# Substitutions in a minibinder against an Acinetobacter lipoprotein

The target was a lipoprotein from Acinetobacter, possibly a single domain of it.

Target sequence: MKKKSFFTTSFLIYFLLIACTEKSKSEVEVIRNDNVNSIFTENGFGGVEVNQRINDEFIEIENSRVDNCFFAKNRKIKSDVDFQVLNNKISVISSNQLGVSTNLGIKVGDEESKIYEKYKNSVIDKKINPYGESQNDYSIIIWNHDKTKGTRYDIESKKIIGIKVGDTNLTLMEGCA

Starting binder sequence: MKRFRIRLRPKQVFSDFPKAYRKILEIIEEYKKEYGVDDDDDEDSVIVTEEDVERFFNYFARKGFPLRKLFKLEEV

Predicted structure:
């Protein structure tokens, strides 16, 4: 009867080795992919660019279409990101997901003051939200040099609640409306 | 008599201002209560007669939401 404990020890060692290998690979791959592919740049998000033509990876959001404008998800992007499509081209890319960041390290959830730290040498364009409850509900837009593309930070109660990048349609508060 | 469903477009159309979207949902509920609308349990739509379409949009304009394209209008 005491020889069964030796057999049980061998089974546990084998089981532990398999579990460790699987966990290590899965955790590393998931963490890397999420972190690398989850940032805004002035030109896009996750390899999708402003003014890029749409393809079959984009899925239209039901009831979002007005004329030649609609909102879409991309099935290969894990982050909660919306794509405004105008005339079959990506016009604005947006996210409200906590922790989504720009390449300057500004994140959804950060204090508004981080914008002024990172953009202290830039012209900042502030747009009041016409549907906001107070003067503290607005957007901050930083345009590129030729003013064809910009980065937008949506502010609520001195916190960044959303990040967008886009072309000149970036200033629209009603999206496709 | 023709009837229409007036449906609020999805929140993505409102450019990520959740307070505005929720406020509009509250105004839809207030409209239904004020005018005795007895439709299905869709919080984001109302069924009205053709005659009442202008009343609906005027109600929203008075509440500070004058853009009709915030809604999708479908004959039912």
């Amino acid at each position: 009867m005491k020889k069964k404990s030796f057999f049980t020890t061998s089974f546990l060692i084998y089981f532990l080795l398999i579990a460790c290998t699987e966990k290590s690979k899965s955790e590393v791959e998931v963490i890397r992919n999420d972190n690398v592919n989850s940032i805004f740049t002035e030109n896009g998000f996750g390899g999708v660019e402003v003014n890029q033509r749409i393809n079959d990876e984009f899925i239209e959001i039901e009831n979002s279409r007005v004329d030649n404008c609609f909102f879409a998800k991309n099935r290969k992007i894990k982050s909660d990101v919306d794509f405004q499509v105008l005339n079959n081209k990506i016009s604005v890319i947006s996210s409200n997901q906590l922790g989504v960041s720009t390449n300057l390290g500004i994140k959804v959830g950060d204090e508004e003051s981080k914008i002024y730290e990172k953009y202290k040498n830039s012209v900042i364009d502030k747009k009041i939200n016409p549907y906001g409850e107070s003067q503290n509900d607005y957007s901050i837009i930083i345009w590129n040099h030729d003013k064809t593309k910009g980065t937008r930070y949506d502010i609520e109660s001195k916190k960044i609640i959303g990040i967008k990048v886009g072309d000149t349609n970036l200033t629209l508060m009603e999206g496709c409306a | 008599m023709k009837r229409f469903r007036i449906r609020l477009r999805p929140k993505q159309v409102f450019s990520d201002f959740p307070k505005a979207y929720r406020k509009i949902l509250e105004i839809i509920e207030e409209y239904k209560k004020e005018y005795g609308v007895d439709d299905d349990d869709d919080e984001d739509s109302v069924i009205v007669t053709e005659e009442d379409v202008e009343r609906f949009f005027n109600y929203f304009a008075r509440k500070g939401f004058p853009l009709r394209k915030l809604f999708k209008l479908e004959e039912v």

All structures and binding outcomes described here are computed predictions, and none comes from an assay.

## Trial 1: R to L at position 9, V to F at 13, S to Y at 15, A to Y at 20

In the starting binder, the first incumbent, R9 hydrogen-bonded to the backbone of target N63 and R65, while V13 touched target S64 and F71 and shared a backbone hydrogen bond with G175. The backbone of binder S15 bonded to target K164, and A20 met target Y131.

For these substitutions, predicted binding was far lower. The variant could not be placed reliably on the target, so no single change could be blamed.

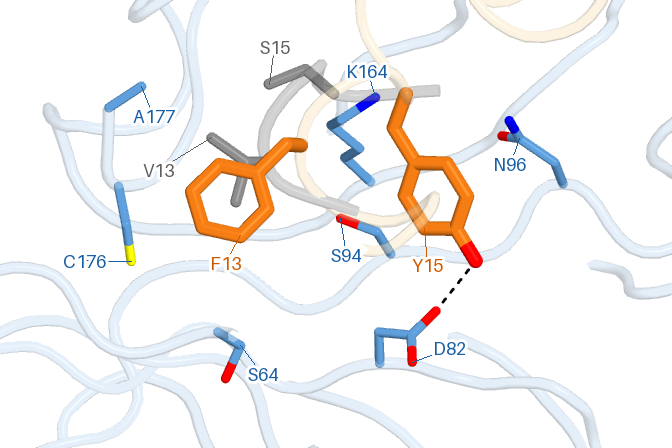
V to F at position 13 and S to Y at 15 near target S64, N96 and K164, with old side chains gray, new ones orange and target residues blue. Here and below, any dashes link polar atoms that lie close in one sampled model; only those that persist from model to model count as bonds in the text.

## Trial 2: P to A at position 10, Q to L at 12, S to T at 15, F to I at 65

Binder P10 lay against target I61, N63 and S64, and Q12 against target I61, F71 and D82. S15 bonded to target K164, and F65, in another loop, touched target Y131.

Versus the incumbent, this variant was predicted to bind far worse. No dependable binding arrangement emerged to show why.

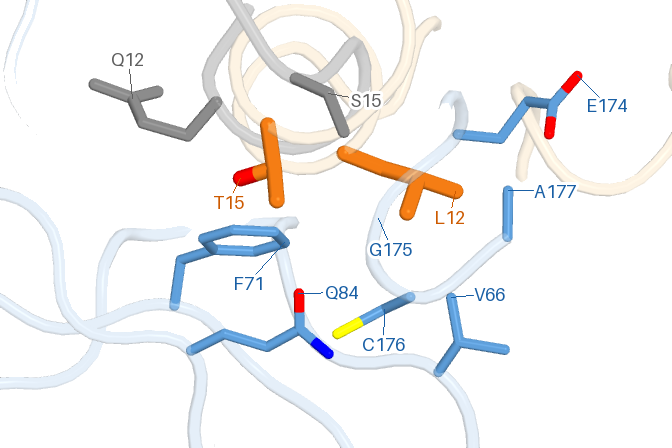
S to T at position 15 and Q to L at 12, overlaid on the incumbent's pose near target V66, F71 and E174.

## Trial 3: Q to F at position 12, D to T at 16, K to H at 19, K to L at 69

Binder Q12 rested on target I61, F71 and D82. Binder D16, K19 and K69 formed salt bridges with target K164, E156 and D67, respectively.

Due to these substitutions, the modelled interaction was severely undermined. The salt bridges could no longer form, but without a trustworthy complex, their share in the loss was unknown.

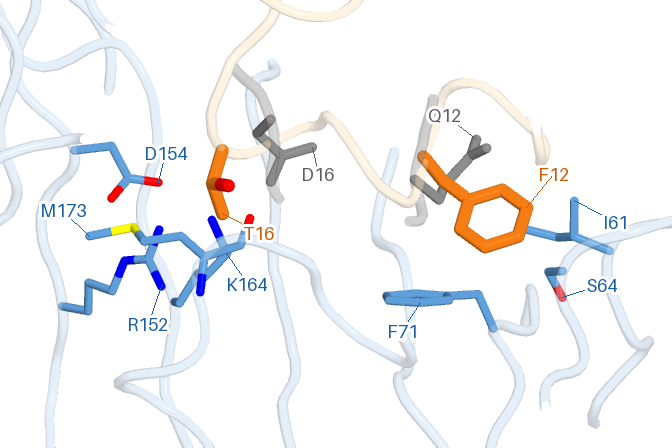
D to T at position 16 and Q to F at 12, overlaid on the incumbent's pose near target F71, D154 and K164.

## Trial 4: F to M at position 60

F60, in the binder's second helix, made no lasting contact with the target.

For this substitution, predicted binding was about steady, and the incumbent stayed. M60 also kept off the interface. Elsewhere, binder K23 gained a salt bridge to target E133, and V13 lost its bond to target G175.

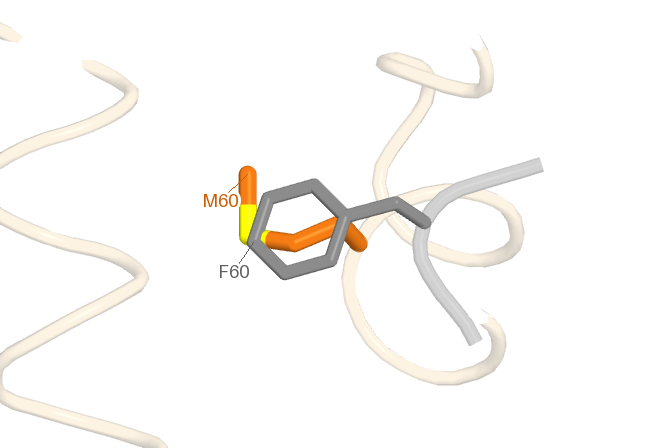
F to M at position 60, with no target residue close enough to draw.

## Trial 5: K to M at position 69

The binder's loop residue K69 leaned on target V66 and A177 and paired its charge with target D67.

Versus the incumbent, the variant was predicted to bind about equally well and was not kept. M69 retained the nonpolar contacts without the salt bridge, suggesting that this charge pair contributed little. Binder V13 also lost its bond to target G175, and F65 its contact with target Y131.

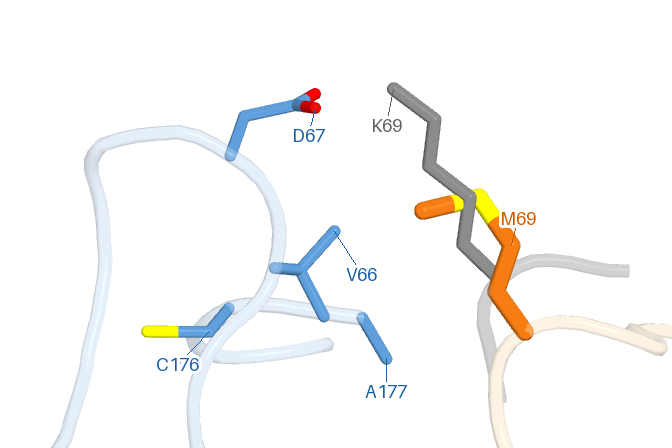
K to M at position 69 beside target V66, D67 and A177.

## Trial 6: P to N at position 10, Q to N at 12, K to D at 19, L to N at 70

Binder P10 and Q12 covered the patch around target I61, K19 paired with target E156, and L70 touched target E174.

Due to these substitutions, the computed interaction was greatly weakened, and the binder's placement became uncertain. An aspartate facing target E156 may have been repelled, and losing proline may have loosened the loop, but neither change was tested alone.

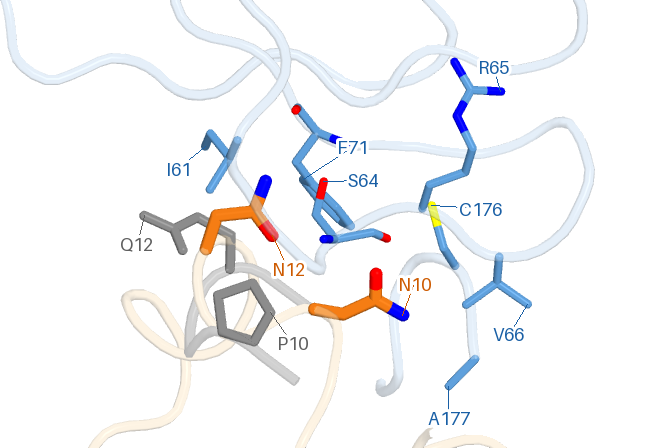
Q to N at position 12 and P to N at 10, overlaid on the incumbent's pose near target I61, S64 and F71.

## Trial 7: S to V at position 45

S45 sat in the binder's second strand, away from the interface.

For this substitution, predicted binding was essentially unchanged, and serine stayed. V45 did not engage the target either. The bond between binder V13 and target G175 vanished again, which suggested that it was marginal.

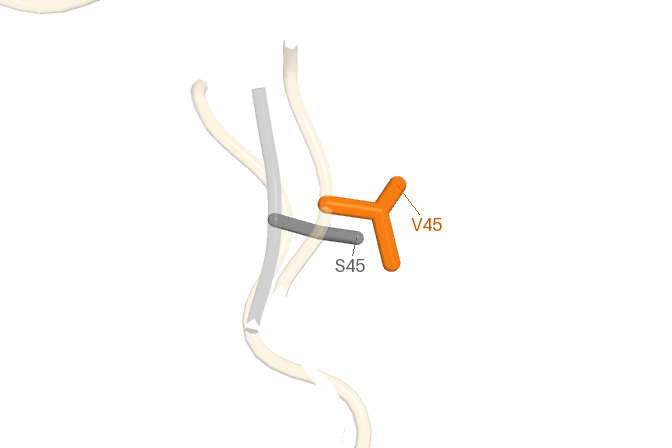
S to V at position 45, with no target residue in drawing range.

## Trial 8: D to G at position 16

The binder's loop residue D16 formed a salt bridge with target K164 but also lay near the negative charge of target D154.

Versus the incumbent, the variant was predicted to bind far better, and it became the new incumbent. G16 only grazed target N129, R152, D154, I161 and K164. Relief from repulsion or crowding probably outweighed the lost salt bridge, and glycine's backbone freedom may have helped. Threonine had also removed this charge in trial 3, but the accompanying changes obscured its effect.

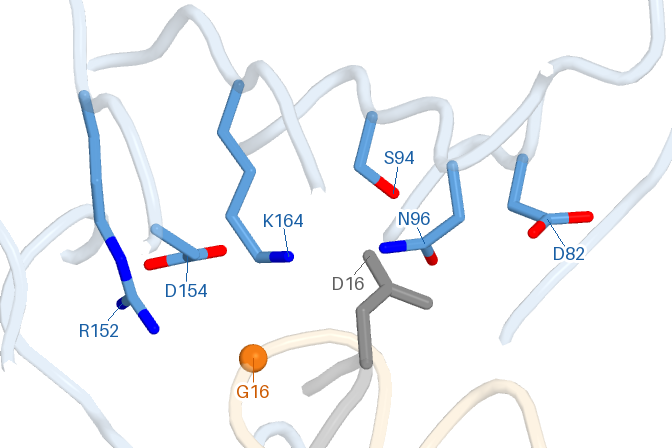
D to G at position 16 near target R152, D154 and K164.

## Trial 9: L to N at position 67

In the incumbent, loop residue L67 rested against target E174 and A177.

Due to this substitution, the predicted interaction was reinforced, and N67 was carried forward with G16. It gave up target A177 but stayed against E174 and added a hydrogen bond to it. A polar amide probably suited this acidic neighbour better than a hydrocarbon did. Binder K69 meanwhile lost touch with target V66.

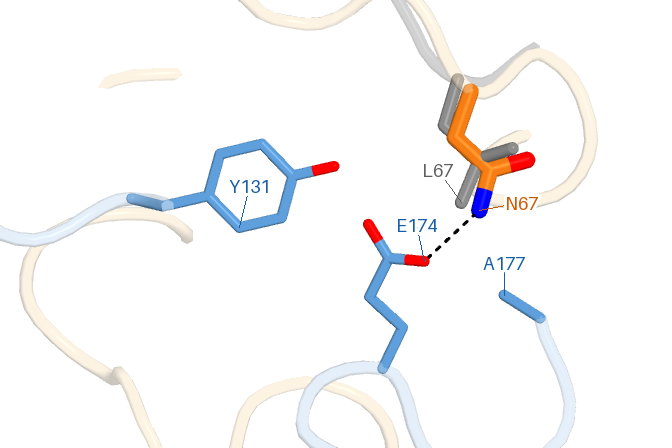
L to N at position 67 beside target Y131, E174 and A177.

## Trial 10: Q to L at position 12

Binder Q12 lay across a mixed patch of the target: nonpolar I61 and F71, and acidic D82.

For this substitution, predicted binding was far lower. L12 still touched target F71 and D82 but no longer I61. Binder V13 regained its bond to target G175 yet left F71, and binder F17 lost target Y131 and E174. A branched, nonpolar side chain likely fitted poorly beside the aspartate and shifted the loop. Replacing Q12 may therefore have contributed to the losses in trials 2, 3 and 6.

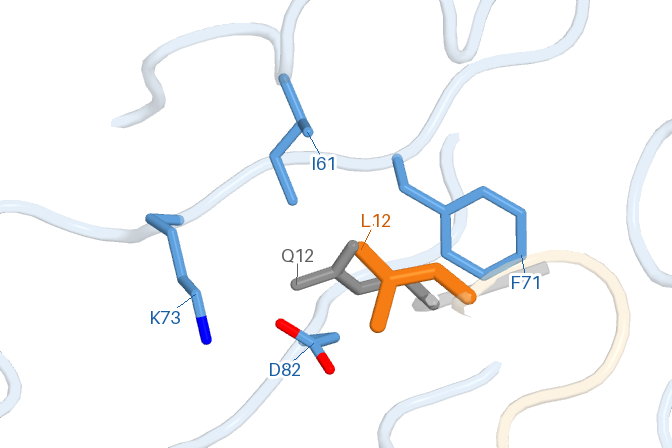
Q to L at position 12 among target I61, F71, K73 and D82.

## Trial 11: V to F at position 13, F to L at 14, V to L at 37, D to F at 38

In the incumbent, V13 touched only target F71. Binder F14, V37 and D38, also in loops, had no persistent target contacts.

Versus the incumbent, this variant was predicted to bind better, and all four substitutions were carried forward. F13 reached target S64, V66, F71, E174, C176 and A177 and made the backbone bond to G175. Binder L14 brushed target Y131, M173 and E174, while positions 37 and 38 stayed clear. Binder Q12 gained a hydrogen bond to target D82, and F17 traded target E174 for P130. Binder R9 lost target V66, and P18 lost target E156.

The larger ring plausibly filled space that valine had left empty. However, no variant isolated F13, and it had also been part of the large predicted loss in trial 1.

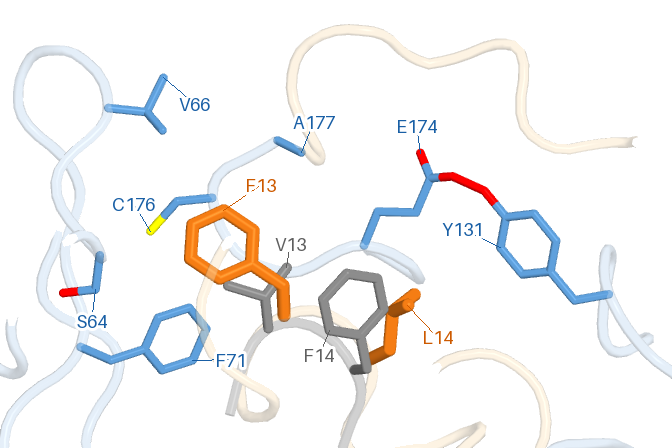
V to F at position 13 and F to L at 14 near target V66, F71, Y131 and C176.

## Trial 12: R to Y at position 9, P to S at 10, L to M at 70, K to H at 72

Binder R9 bonded to the backbone of target N63 and R65, and P10 touched target I61, N63 and S64. Binder L70 met target E174, and K72, in the third strand, hydrogen-bonded to target N63.

Due to these substitutions, the modelled interaction was undermined. Y9 lay against target N63 and V66 without arginine's hydrogen bonds. S10 made a backbone bond to target N63 but lost I61, M70 kept target E174, and H72 disengaged. Binder R7 and L8 picked up target N63, while Q12 lost its bond to target D82. The new contacts apparently did not repay the lost ones, although the cost could not be assigned to one position.

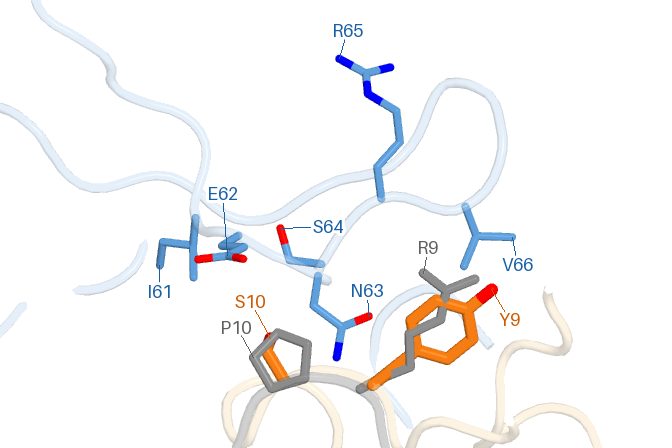
P to S at position 10 and R to Y at 9 along the target loop from I61 to V66.

## Trial 13: D to E at position 39

D39 lay in a binder loop with no regular partner on the target.

For this substitution, predicted binding held roughly steady, so it was not adopted. E39 kept the same charge and remained outside the interface.

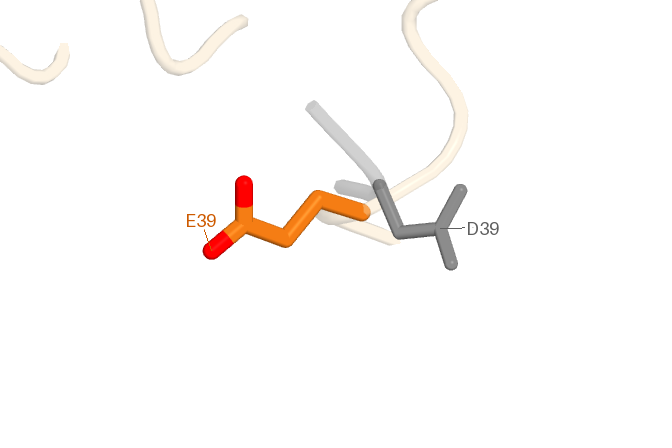
D to E at position 39, with no target residue near enough to show.

## Trial 14: R to E at position 22

R22, in the binder's first helix, did not consistently touch the target.

Versus the incumbent, the variant was expected to bind about as well and was set aside. E22 found no partner either, which probably explains why reversing the charge mattered so little.

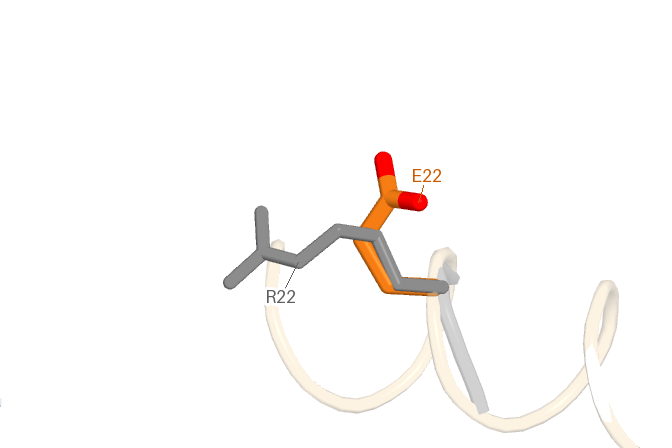
R to E at position 22, too far from the target for its residues to appear.

## Trial 15: I to L at position 27

I27, further along the same helix, also lay off the interface.

This substitution left the predicted interaction largely undisturbed, and the incumbent stood. L27 offered similar nonpolar bulk and likewise made no stable target contact.

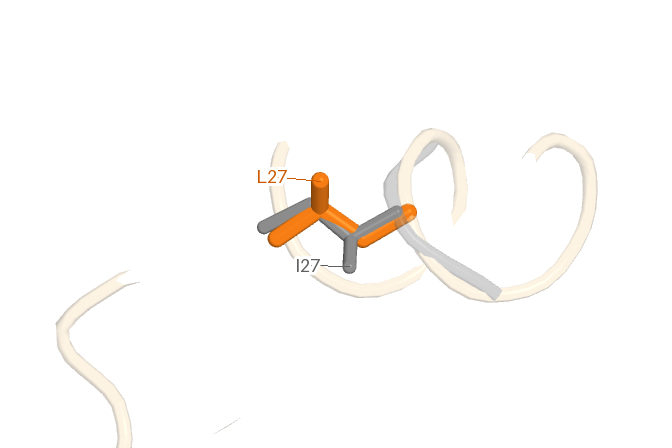
I to L at position 27, with no target residue close enough to include.

## Trial 16: R to E at position 9, F to L at 13, F to L at 17, P to G at 18

Binder R9 bonded to the target backbone, and F13 occupied the patch around target F71 and C176. Binder F17 lay against target N129, P130, Y131 and M173, and P18, in the first helix, against target I161.

For these substitutions, predicted binding was far lower, and no credible placement remained. Losing arginine's hydrogen-bond donors, both aromatic rings and proline's rigidity could each have contributed.

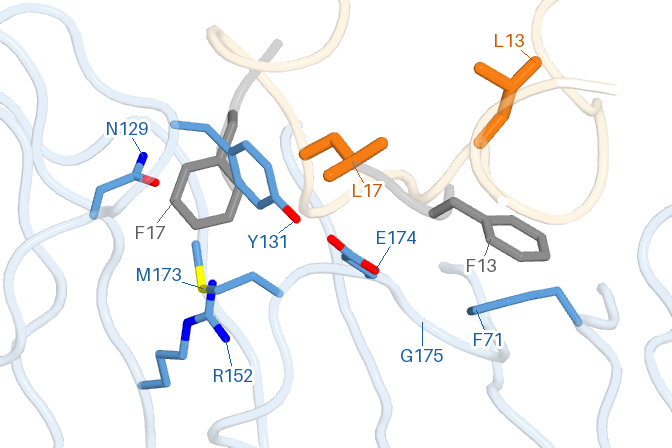
F to L at positions 13 and 17 near target F71, N129, Y131 and M173.

## The final design and what the target wants

The best design was the variant from trial 11, predicted to bind far better than the start and with a confidently modelled interface. It carried D to G at position 16, L to N at 67, V to F at 13, F to L at 14, V to L at 37 and D to F at 38.

Final sequence: MKRFRIRLRPKQFLSGFPKAYRKILEIIEEYKKEYGLFDDDDEDSVIVTEEDVERFFNYFARKGFPNRKLFKLEEV

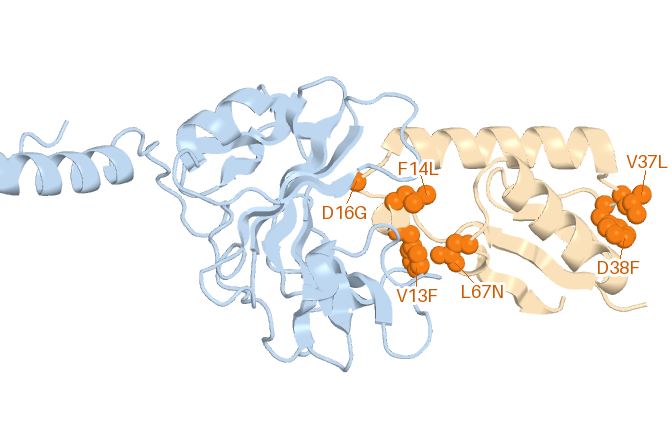
The final complex, with the target pale blue, the binder pale orange and the side chains that differ from the start as orange spheres.

The predictions favored an interface carried by binder positions 9 to 20, with support from 65 to 72. Single substitutions gave the firmest lessons: glycine over aspartate at 16 near target D154, glutamine over leucine at 12 beside target D82, and a hydrogen-bonding amide at 67 against target E174. Grouped substitutions pointed less certainly to aromatic rings at 13 and 17, arginine at 9 and lysine at 72 to bond with the loop around target N63, and prolines at 10 and 18.

The charge at binder position 69 appeared dispensable, and single changes away from the interface brought no clear gain. The predictions argued against an acid at 16, a branched hydrocarbon at 12, and replacing several established contact residues at once.